# Side chain by side chain: a minibinder for a Micrococcaceae secreted protein

The target, a secreted protein from Micrococcaceae or possibly one domain of it: MRSGPNPLLPLRAAALTAAGLVLLTGCGSSTAQVEAAEDAANPECAPAMLAMPEQISGQDQRQTSSQGTTAYGDPSAAVVRCGVTPPEPTTDLCTRVNGVDWLIRDLESDNQWQATTYGRDPAFEITFDTTVVPSSTALVDLGSAVSTVPQDSECLSVDEVPQT

The starting design, a 90-residue minibinder: SEEEYLEELRELLRELLRLIKKKYGEGAQVTIYLDKKGKEITINILGNLVVFKNMSDEEIDEKIEELIEKFPDEELREIFERIKEFLKSN

Predicted structure:
């Protein structure tokens, strides 16, 4: 008459189940969760996305969860979205890097900046962590890909004059 | 030609950009937006946006006068007048 207080088998079964769960968590690290832009299906996104570099500032390109997007680094230090609404003239900073005009916004989260192409349709949005990917490096490295989309308008600034 | 027009327009507009920075400082917010043909222009000076959209003589006169009133200065007025004459001559 002793209720067996020693169910030894449950501990072993629980351990095996926990090990299985740990393995599942390791499998999900390669895909970045990115929301597609509203015009991500634009056919002009395809050649631009194919021309995206394999690396920016030592950050490897990784797969994303959506059409017309790519990301760099794990955790993501730069995220690219093709097909955002082309911006109209604004008071935001506009700068030219390698023949591409960019509107620049500080997102007011720690070290996050956003750059959106000006004068191209579809437009490209880049969000990046400047402690990992310097803004100048990101915009230089993405220039060839974004330039596959023709430019229909421009912004002018004296800061674009080559100096040296 | 269209390329010659655009280059003359760009140079004239860059003169304005340089003059604004000279008068208000290197950190002054000034940007100019152009469409592909130079027929729609947006001028942003210190957060004031002035838009030339249809390029009629009446619109050009109105928008240039708006710029002269917002930014009173003899050198700025001279370049605004040069921009006006350039746009009206085509």

The site combined strand residues of the target, including Leu103 and Ser153 to Leu156, with loop residues such as Pro89 to Asp92, Tyr118 and Ser157 to Asp159. The binder's first strand lay alongside, with Ile32 and Leu34 making backbone hydrogen bonds to the target's Leu156 and Glu154. Its first helix covered target residues from Glu154 to Asp159, while its second and third strands met the target's Pro89 and Thr91.

Nothing was tested at the bench: all structures and outcomes here are model predictions. Each variant was built on and compared with the parent, the best design up to that point.

## 1. Glu2Ser/Lys21Arg/Tyr33Phe

This variant ranked better than the starting design and became the parent. On the binder's first strand, Phe33 kept the tyrosine's contacts with the target's Pro89, Leu103, Tyr118 and Cys155, and traded a hydrogen bond to the Thr90 backbone for packing against that residue. Such a largely nonpolar patch may have little need for a hydroxyl.

In the first helix, Arg21 still rested on the target's Val158 but lacked the lysine's salt bridge to Asp159 in this model. Position 2 made no lasting contact either way. The three swaps came together, so none can take the credit alone.

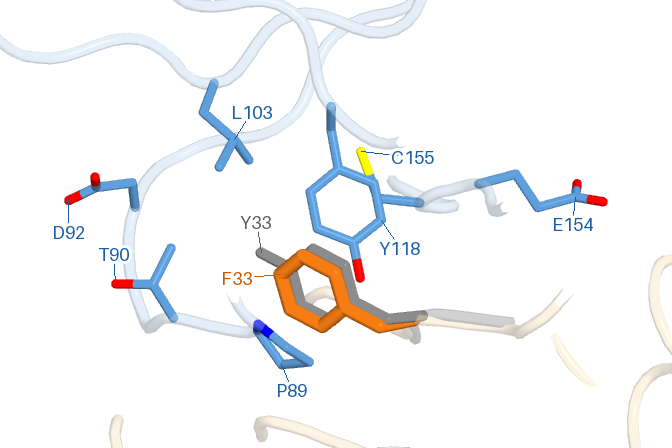
Tyr33Phe near the target's Pro89, Thr90, Leu103, Tyr118 and Cys155, with the old side chain gray, the new one orange and target residues blue. In every panel, a dashed line is a polar contact in that particular model; some don't hold up in repeat predictions, and the text doesn't count them.

## 2. Ile32Val/Asn44His

The pair ranked higher, and both swaps were carried forward. Binder Val32 preserved the backbone hydrogen bond to the target's Leu156, and His44, on the second strand, lay against the target's Thr91 as asparagine had. Elsewhere, binder Leu13 and Leu17 slipped off Leu156, and Gln29 lost its hydrogen bond to the Thr91 backbone. These contacts do not explain the gain.

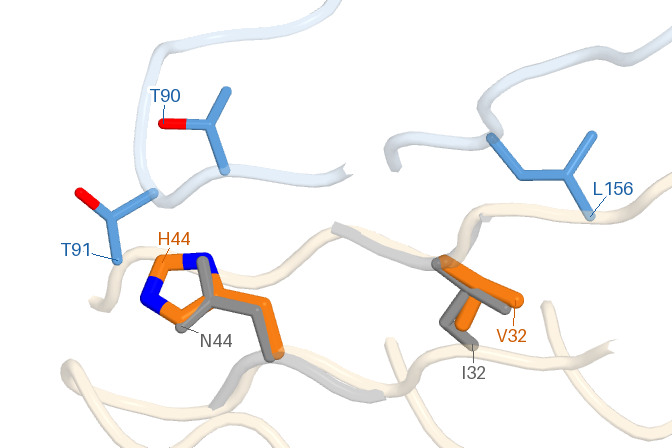
Ile32Val and Asn44His with the target's Thr90, Thr91 and Leu156.

## 3. Thr31Asn/Val32Lys

These swaps ranked far worse and were dropped. In the parent, binder Thr31 had touched the target's Cys94 while Val32 paired with Leu156. The variant could not be placed reliably on the target, leaving no new contacts to read. Threonine and valine both branch near the backbone, which suits a strand, so losing both while adding a charge may have unsettled the pairing edge.

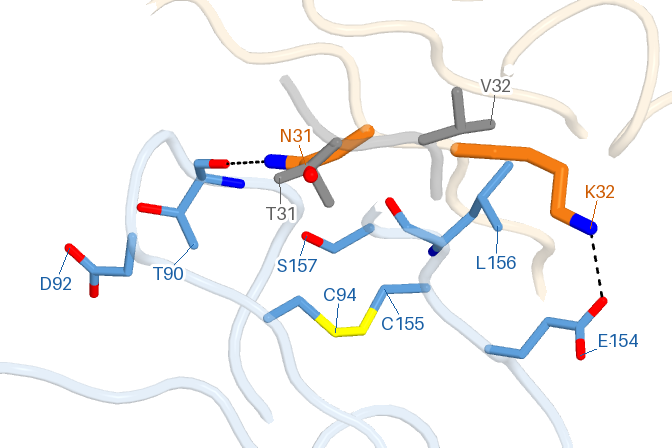
Thr31Asn and Val32Lys beside the target's Cys94, Cys155, Leu156 and Ser157.

## 4. Phe33Lys/His44Asn

The parent stayed, as this combination ranked far lower. Binder Lys33 still reached the target's Pro89 and Tyr118 and picked up Ser153, but lost Thr90, Leu103 and Cys155. Asn44 shifted from the target's Thr91 to Pro89, hydrogen bonding to its backbone. Since asparagine had been at 44 in the starting design, the likelier culprit was lysine, a flexible, charged substitute for a flat nonpolar ring.

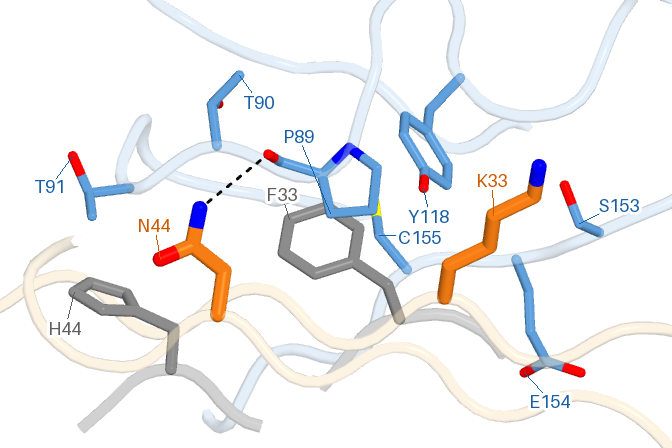
Phe33Lys and His44Asn among the target's Pro89, Thr91, Tyr118, Ser153 and Cys155.

## 5. Arg14Tyr

On its own, this swap ranked better and produced the next parent. Arg14, in the binder's first helix, had formed a salt bridge with the target's Glu160 but also sat near the like charge of Arg96. Tyrosine gave up both and settled against the target's Leu156, where binder Leu13 and Leu17 regained contact. Less repulsion and fuller cover of a nonpolar side chain plausibly outweighed the lost bridge.

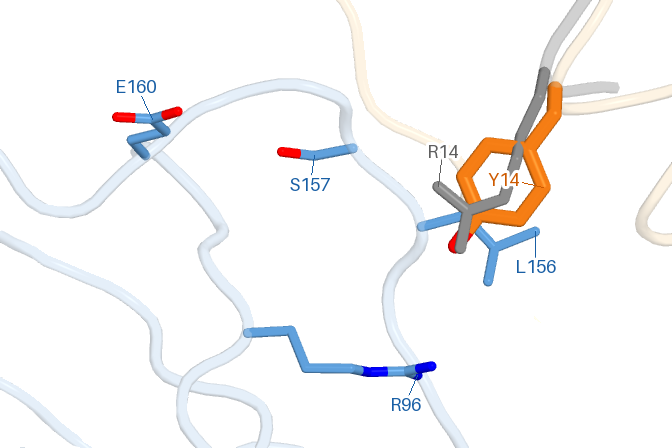
Arg14Tyr with the target's Arg96, Leu156, Ser157 and Glu160.

## 6. Gln29Glu

The ranking was essentially unchanged, and the parent kept its glutamine. Either side chain at this binder loop position only grazed the target's Thr91, although binder Val32 gained a contact with Leu156. A residue so peripheral apparently had room for a negative charge and little use for it.

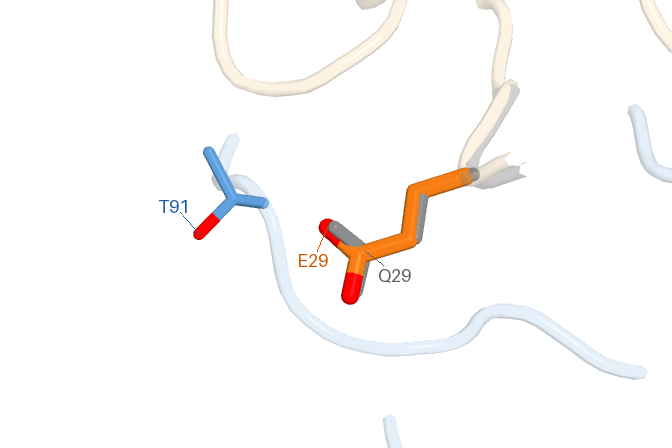
Gln29Glu next to the target's Thr91.

## 7. Val32Leu/Leu34Ile/His44Asn

Together these ranked worse, and none was kept. The binder's backbone bonds to the target's Leu156 and Glu154 survived, and Asn44 stayed on Thr91. However, Ile34 no longer packed against Glu154, and binder Arg10 lost both its packing and its salt bridge there. Binder Leu13 left Leu156 and joined Leu17 at Val158, which also gained a backbone bond from binder Val30. The new contacts seemingly did not repay the losses around Glu154, though no single swap can be blamed.

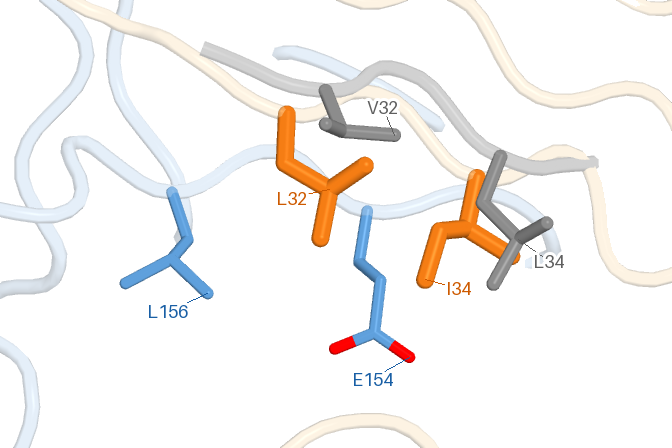
Leu34Ile and Val32Leu opposite the target's Glu154 and Leu156.

## 8. Leu34Phe

This lone swap ranked far below the parent and was discarded. Locally it looked harmless: binder Phe34 kept the backbone bond and packing with the target's Glu154 and added Leu156. Yet despite some new contacts elsewhere, binder Arg10 stopped packing on Glu154, Leu13 left Leu156 and Thr31 left Cys94. The ring may have been too bulky for this spot, displacing other parts of the interface.

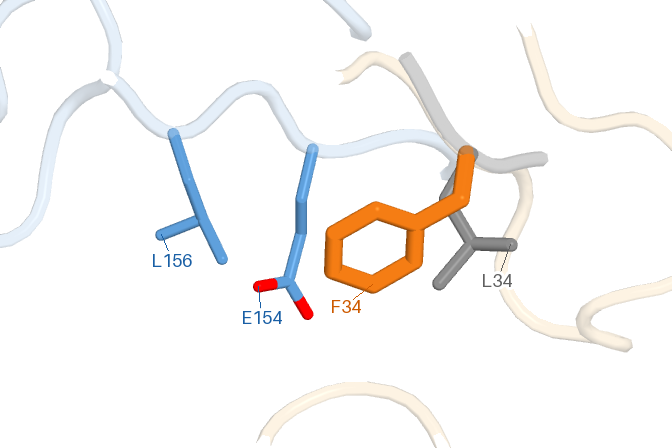
Leu34Phe with the target's Glu154 and Leu156.

## 9. Gln29Thr/Thr42Ile/Leu49Asn

A far lower ranking ruled out this trio. Ile42, on the binder's second strand, met the target's Pro89 just as threonine had. Thr29 lost the glutamine's faint touch on the target's Thr91, and Asn49, on the third strand, lost the leucine's packing there. The binder's Thr31 also parted from Cys94. Exchanging a nonpolar contact for a shorter, polar side chain at 49 is a plausible cause, but was not tested alone.

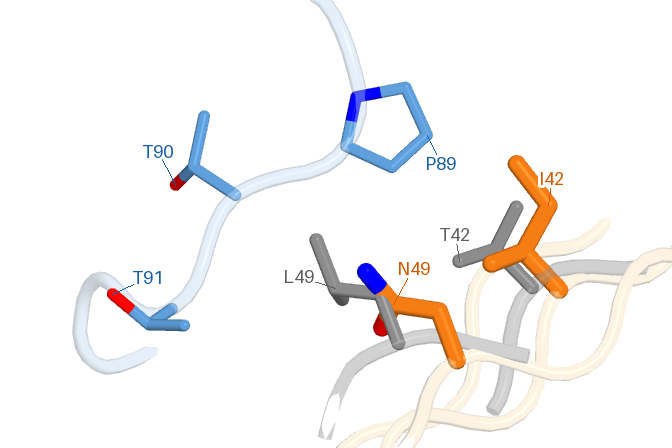
Thr42Ile and Leu49Asn near the target's Pro89, Thr90 and Thr91.

## 10. Leu17Glu/Arg21His/Leu34Tyr

The variant ranked far worse and went no further. Binder Glu17 abandoned the target's Leu156 and Ser157 for Val158, hydrogen bonding to its backbone. His21 held neither the Val158 contact nor the Asp159 salt bridge that arginine made in this parent. Binder Tyr34 touched Glu154 and Leu156, as phenylalanine had, while Tyr14 came off Leu156 and Arg10 drew near the target's like-charged Arg96. Both the helix swaps and the ring at 34 could have contributed.

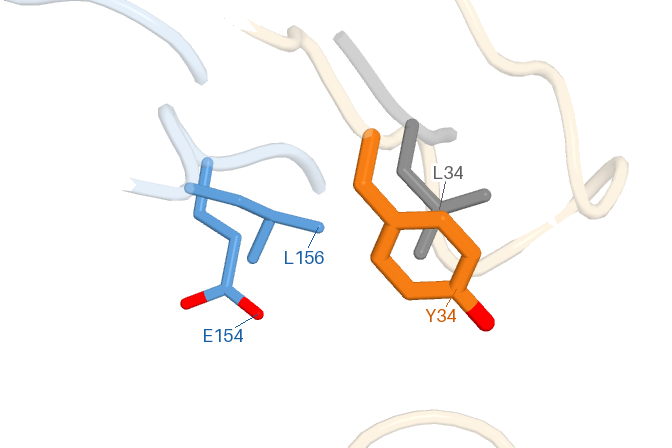
Leu34Tyr alongside the target's Glu154 and Leu156.

## 11. Val32Ala

Alanine ranked about level with valine, so the parent was retained. Binder Ala32 maintained the backbone hydrogen bond to the target's Leu156 and also packed against it. This position seemed to work mainly through its backbone. It also suggests that losing valine's branching was not, by itself, the trouble in variant 3.

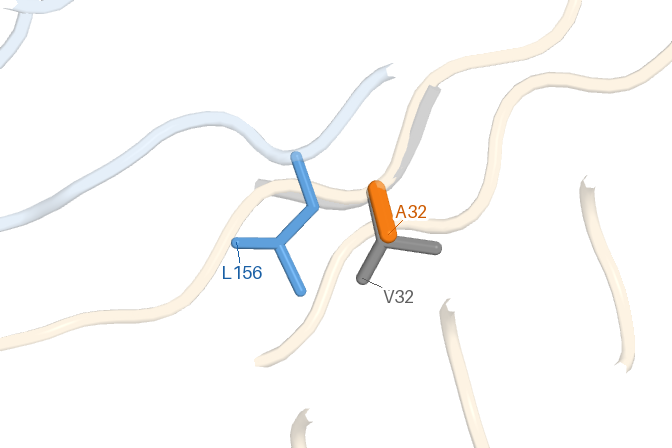
Val32Ala across from the target's Leu156.

## 12. Leu34Phe/His44Gln/Asn90Gln

This set ranked far lower and was left behind. Binder Phe34 kept its contacts with the target's Glu154, Gln44 stayed on Thr91, and the binder's last residue, 90, remained clear of the target. Binder Arg10 again lost its packing on Glu154, and Leu17 moved from Leu156 and Ser157 to Val158. Given variant 8, the phenylalanine could have been enough to cause the drop.

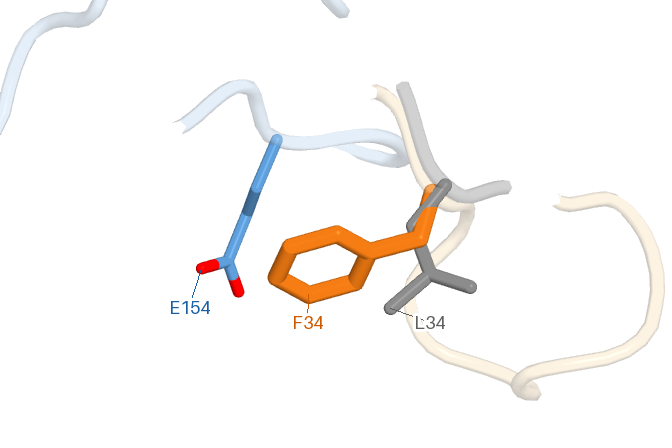
Leu34Phe against the target's Glu154.

## 13. Leu13Val

The shorter side chain ranked much the same and was not adopted. Val13, in the binder's first helix, touched the target's Leu156 as leucine had, and binder Leu17 added a contact with Val158. Either nonpolar residue appeared sufficient here.

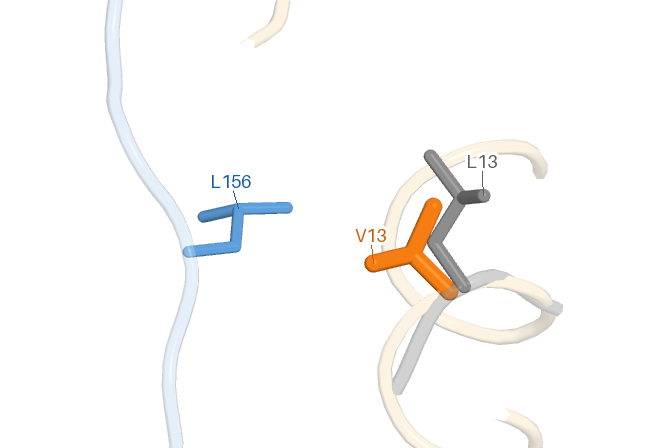
Leu13Val by the target's Leu156.

## 14. Tyr14Leu/Leu49Gln

Against the parent, this pair ranked far worse and was rejected. Binder Leu14 only brushed the target's Leu156, Ser157 and Val158, where tyrosine had rested against Leu156. Binder Gln49 lost hold of Thr91, echoing the asparagine in variant 9, and His44 gained packing and a hydrogen bond at the target's Thr90. Two separate nonpolar contacts had faded, and either loss might account for the result.

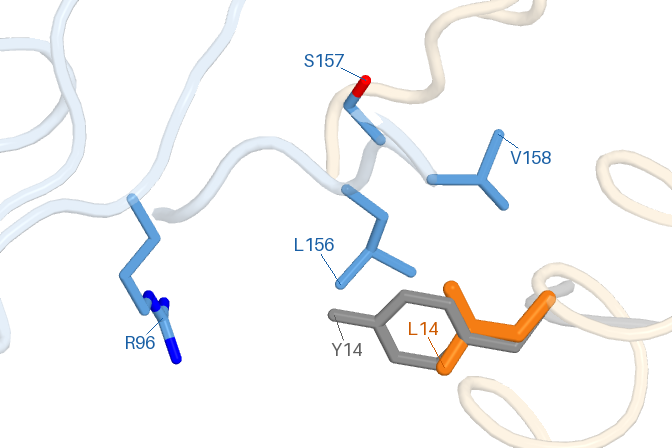
Tyr14Leu near the target's Arg96, Leu156, Ser157 and Val158.

## 15. Tyr14Arg/Phe33Ala

The double swap ranked far lower, leaving the parent in place. Binder Arg14 merely skimmed the target's Leu156 and Val158. Ala33 still touched the target's Pro89, Tyr118 and Cys155 but fell short of Thr90 and Leu103, and binder Thr31 lost Cys94. The return to arginine undid the favorable swap of variant 5, and a methyl group at 33 probably left the ring's space underfilled.

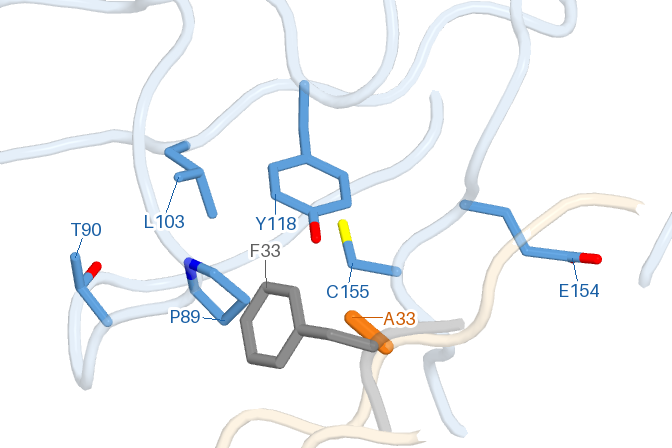
Phe33Ala among the target's Pro89, Thr90, Leu103, Tyr118 and Cys155.

## 16. Glu26Pro/Leu34Tyr

This variant ranked far worse and was set aside. Binder loop position 26 made no lasting target contact before or after. Binder Tyr34 kept its contacts with the target's Glu154 and added a hydrogen bond to it, but the three losses of variant 8 recurred, at binder Arg10, Leu13 and Thr31. That pattern pointed to the ring, although an effect of proline on the loop cannot be excluded.

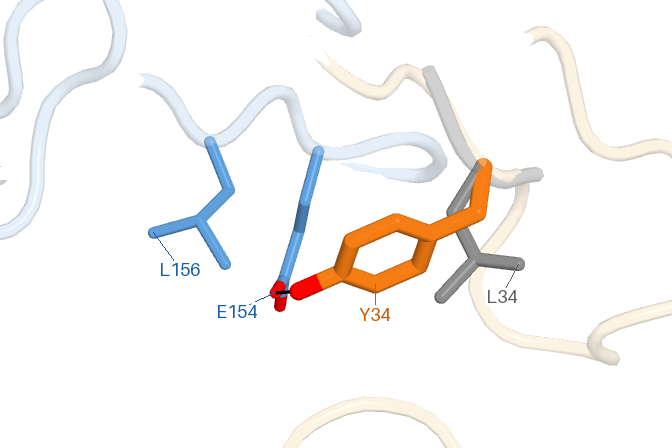
Leu34Tyr facing the target's Glu154 and Leu156.

## What this target wants

The best design overall was variant 5, carrying Glu2Ser/Arg14Tyr/Lys21Arg/Ile32Val/Tyr33Phe/Asn44His. It ranked far better than the start, with a confidently predicted interface.

Its sequence: SSEEYLEELRELLYELLRLIRKKYGEGAQVTVFLDKKGKEITIHILGNLVVFKNMSDEEIDEKIEELIEKFPDEELREIFERIKEFLKSN

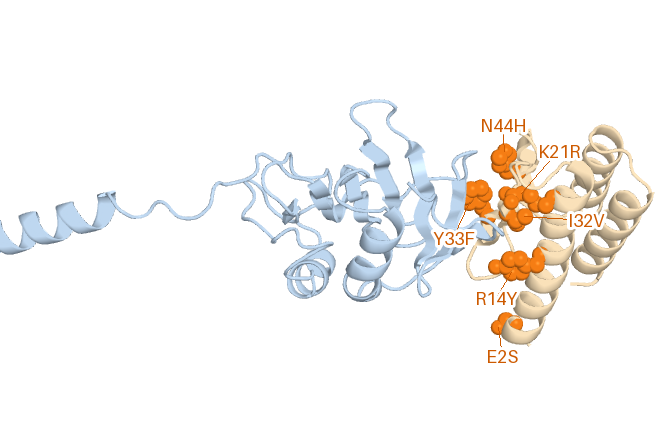
The whole final complex, with the target pale blue, the binder pale orange and side chains that differ from the start as orange spheres.

The predictions favor a binder strand paired with the target's Glu154 and Leu156 through positions 34 and 32. Valine or alanine served at 32, while 34 did best as leucine: every variant with a ring there ranked far worse. Position 33 was the place for a ring, with phenylalanine spanning the target's Pro89, Thr90, Leu103, Tyr118 and Cys155. Variants with lysine or alanine there fell sharply, though each carried another swap.

On the binder's helix, the predictions favor covering the target's Leu156 with tyrosine at 14, leucine or valine at 13, and leucine at 17. The best design also set Arg10, Arg21 and Lys36 against the target's acidic Glu154, Asp159 and Asp152, though none was tested alone. Binder Thr31 touched the target's Cys94, Thr42 met Pro89, and His44 and Leu49 rested on Thr91.

The clearest things to avoid are aromatic bulk at binder position 34 and arginine at 14, near the target's Arg96. Evidence from combined swaps also argues against polar replacements for the binder's Leu49 and against pairing asparagine at 31 with lysine at 32.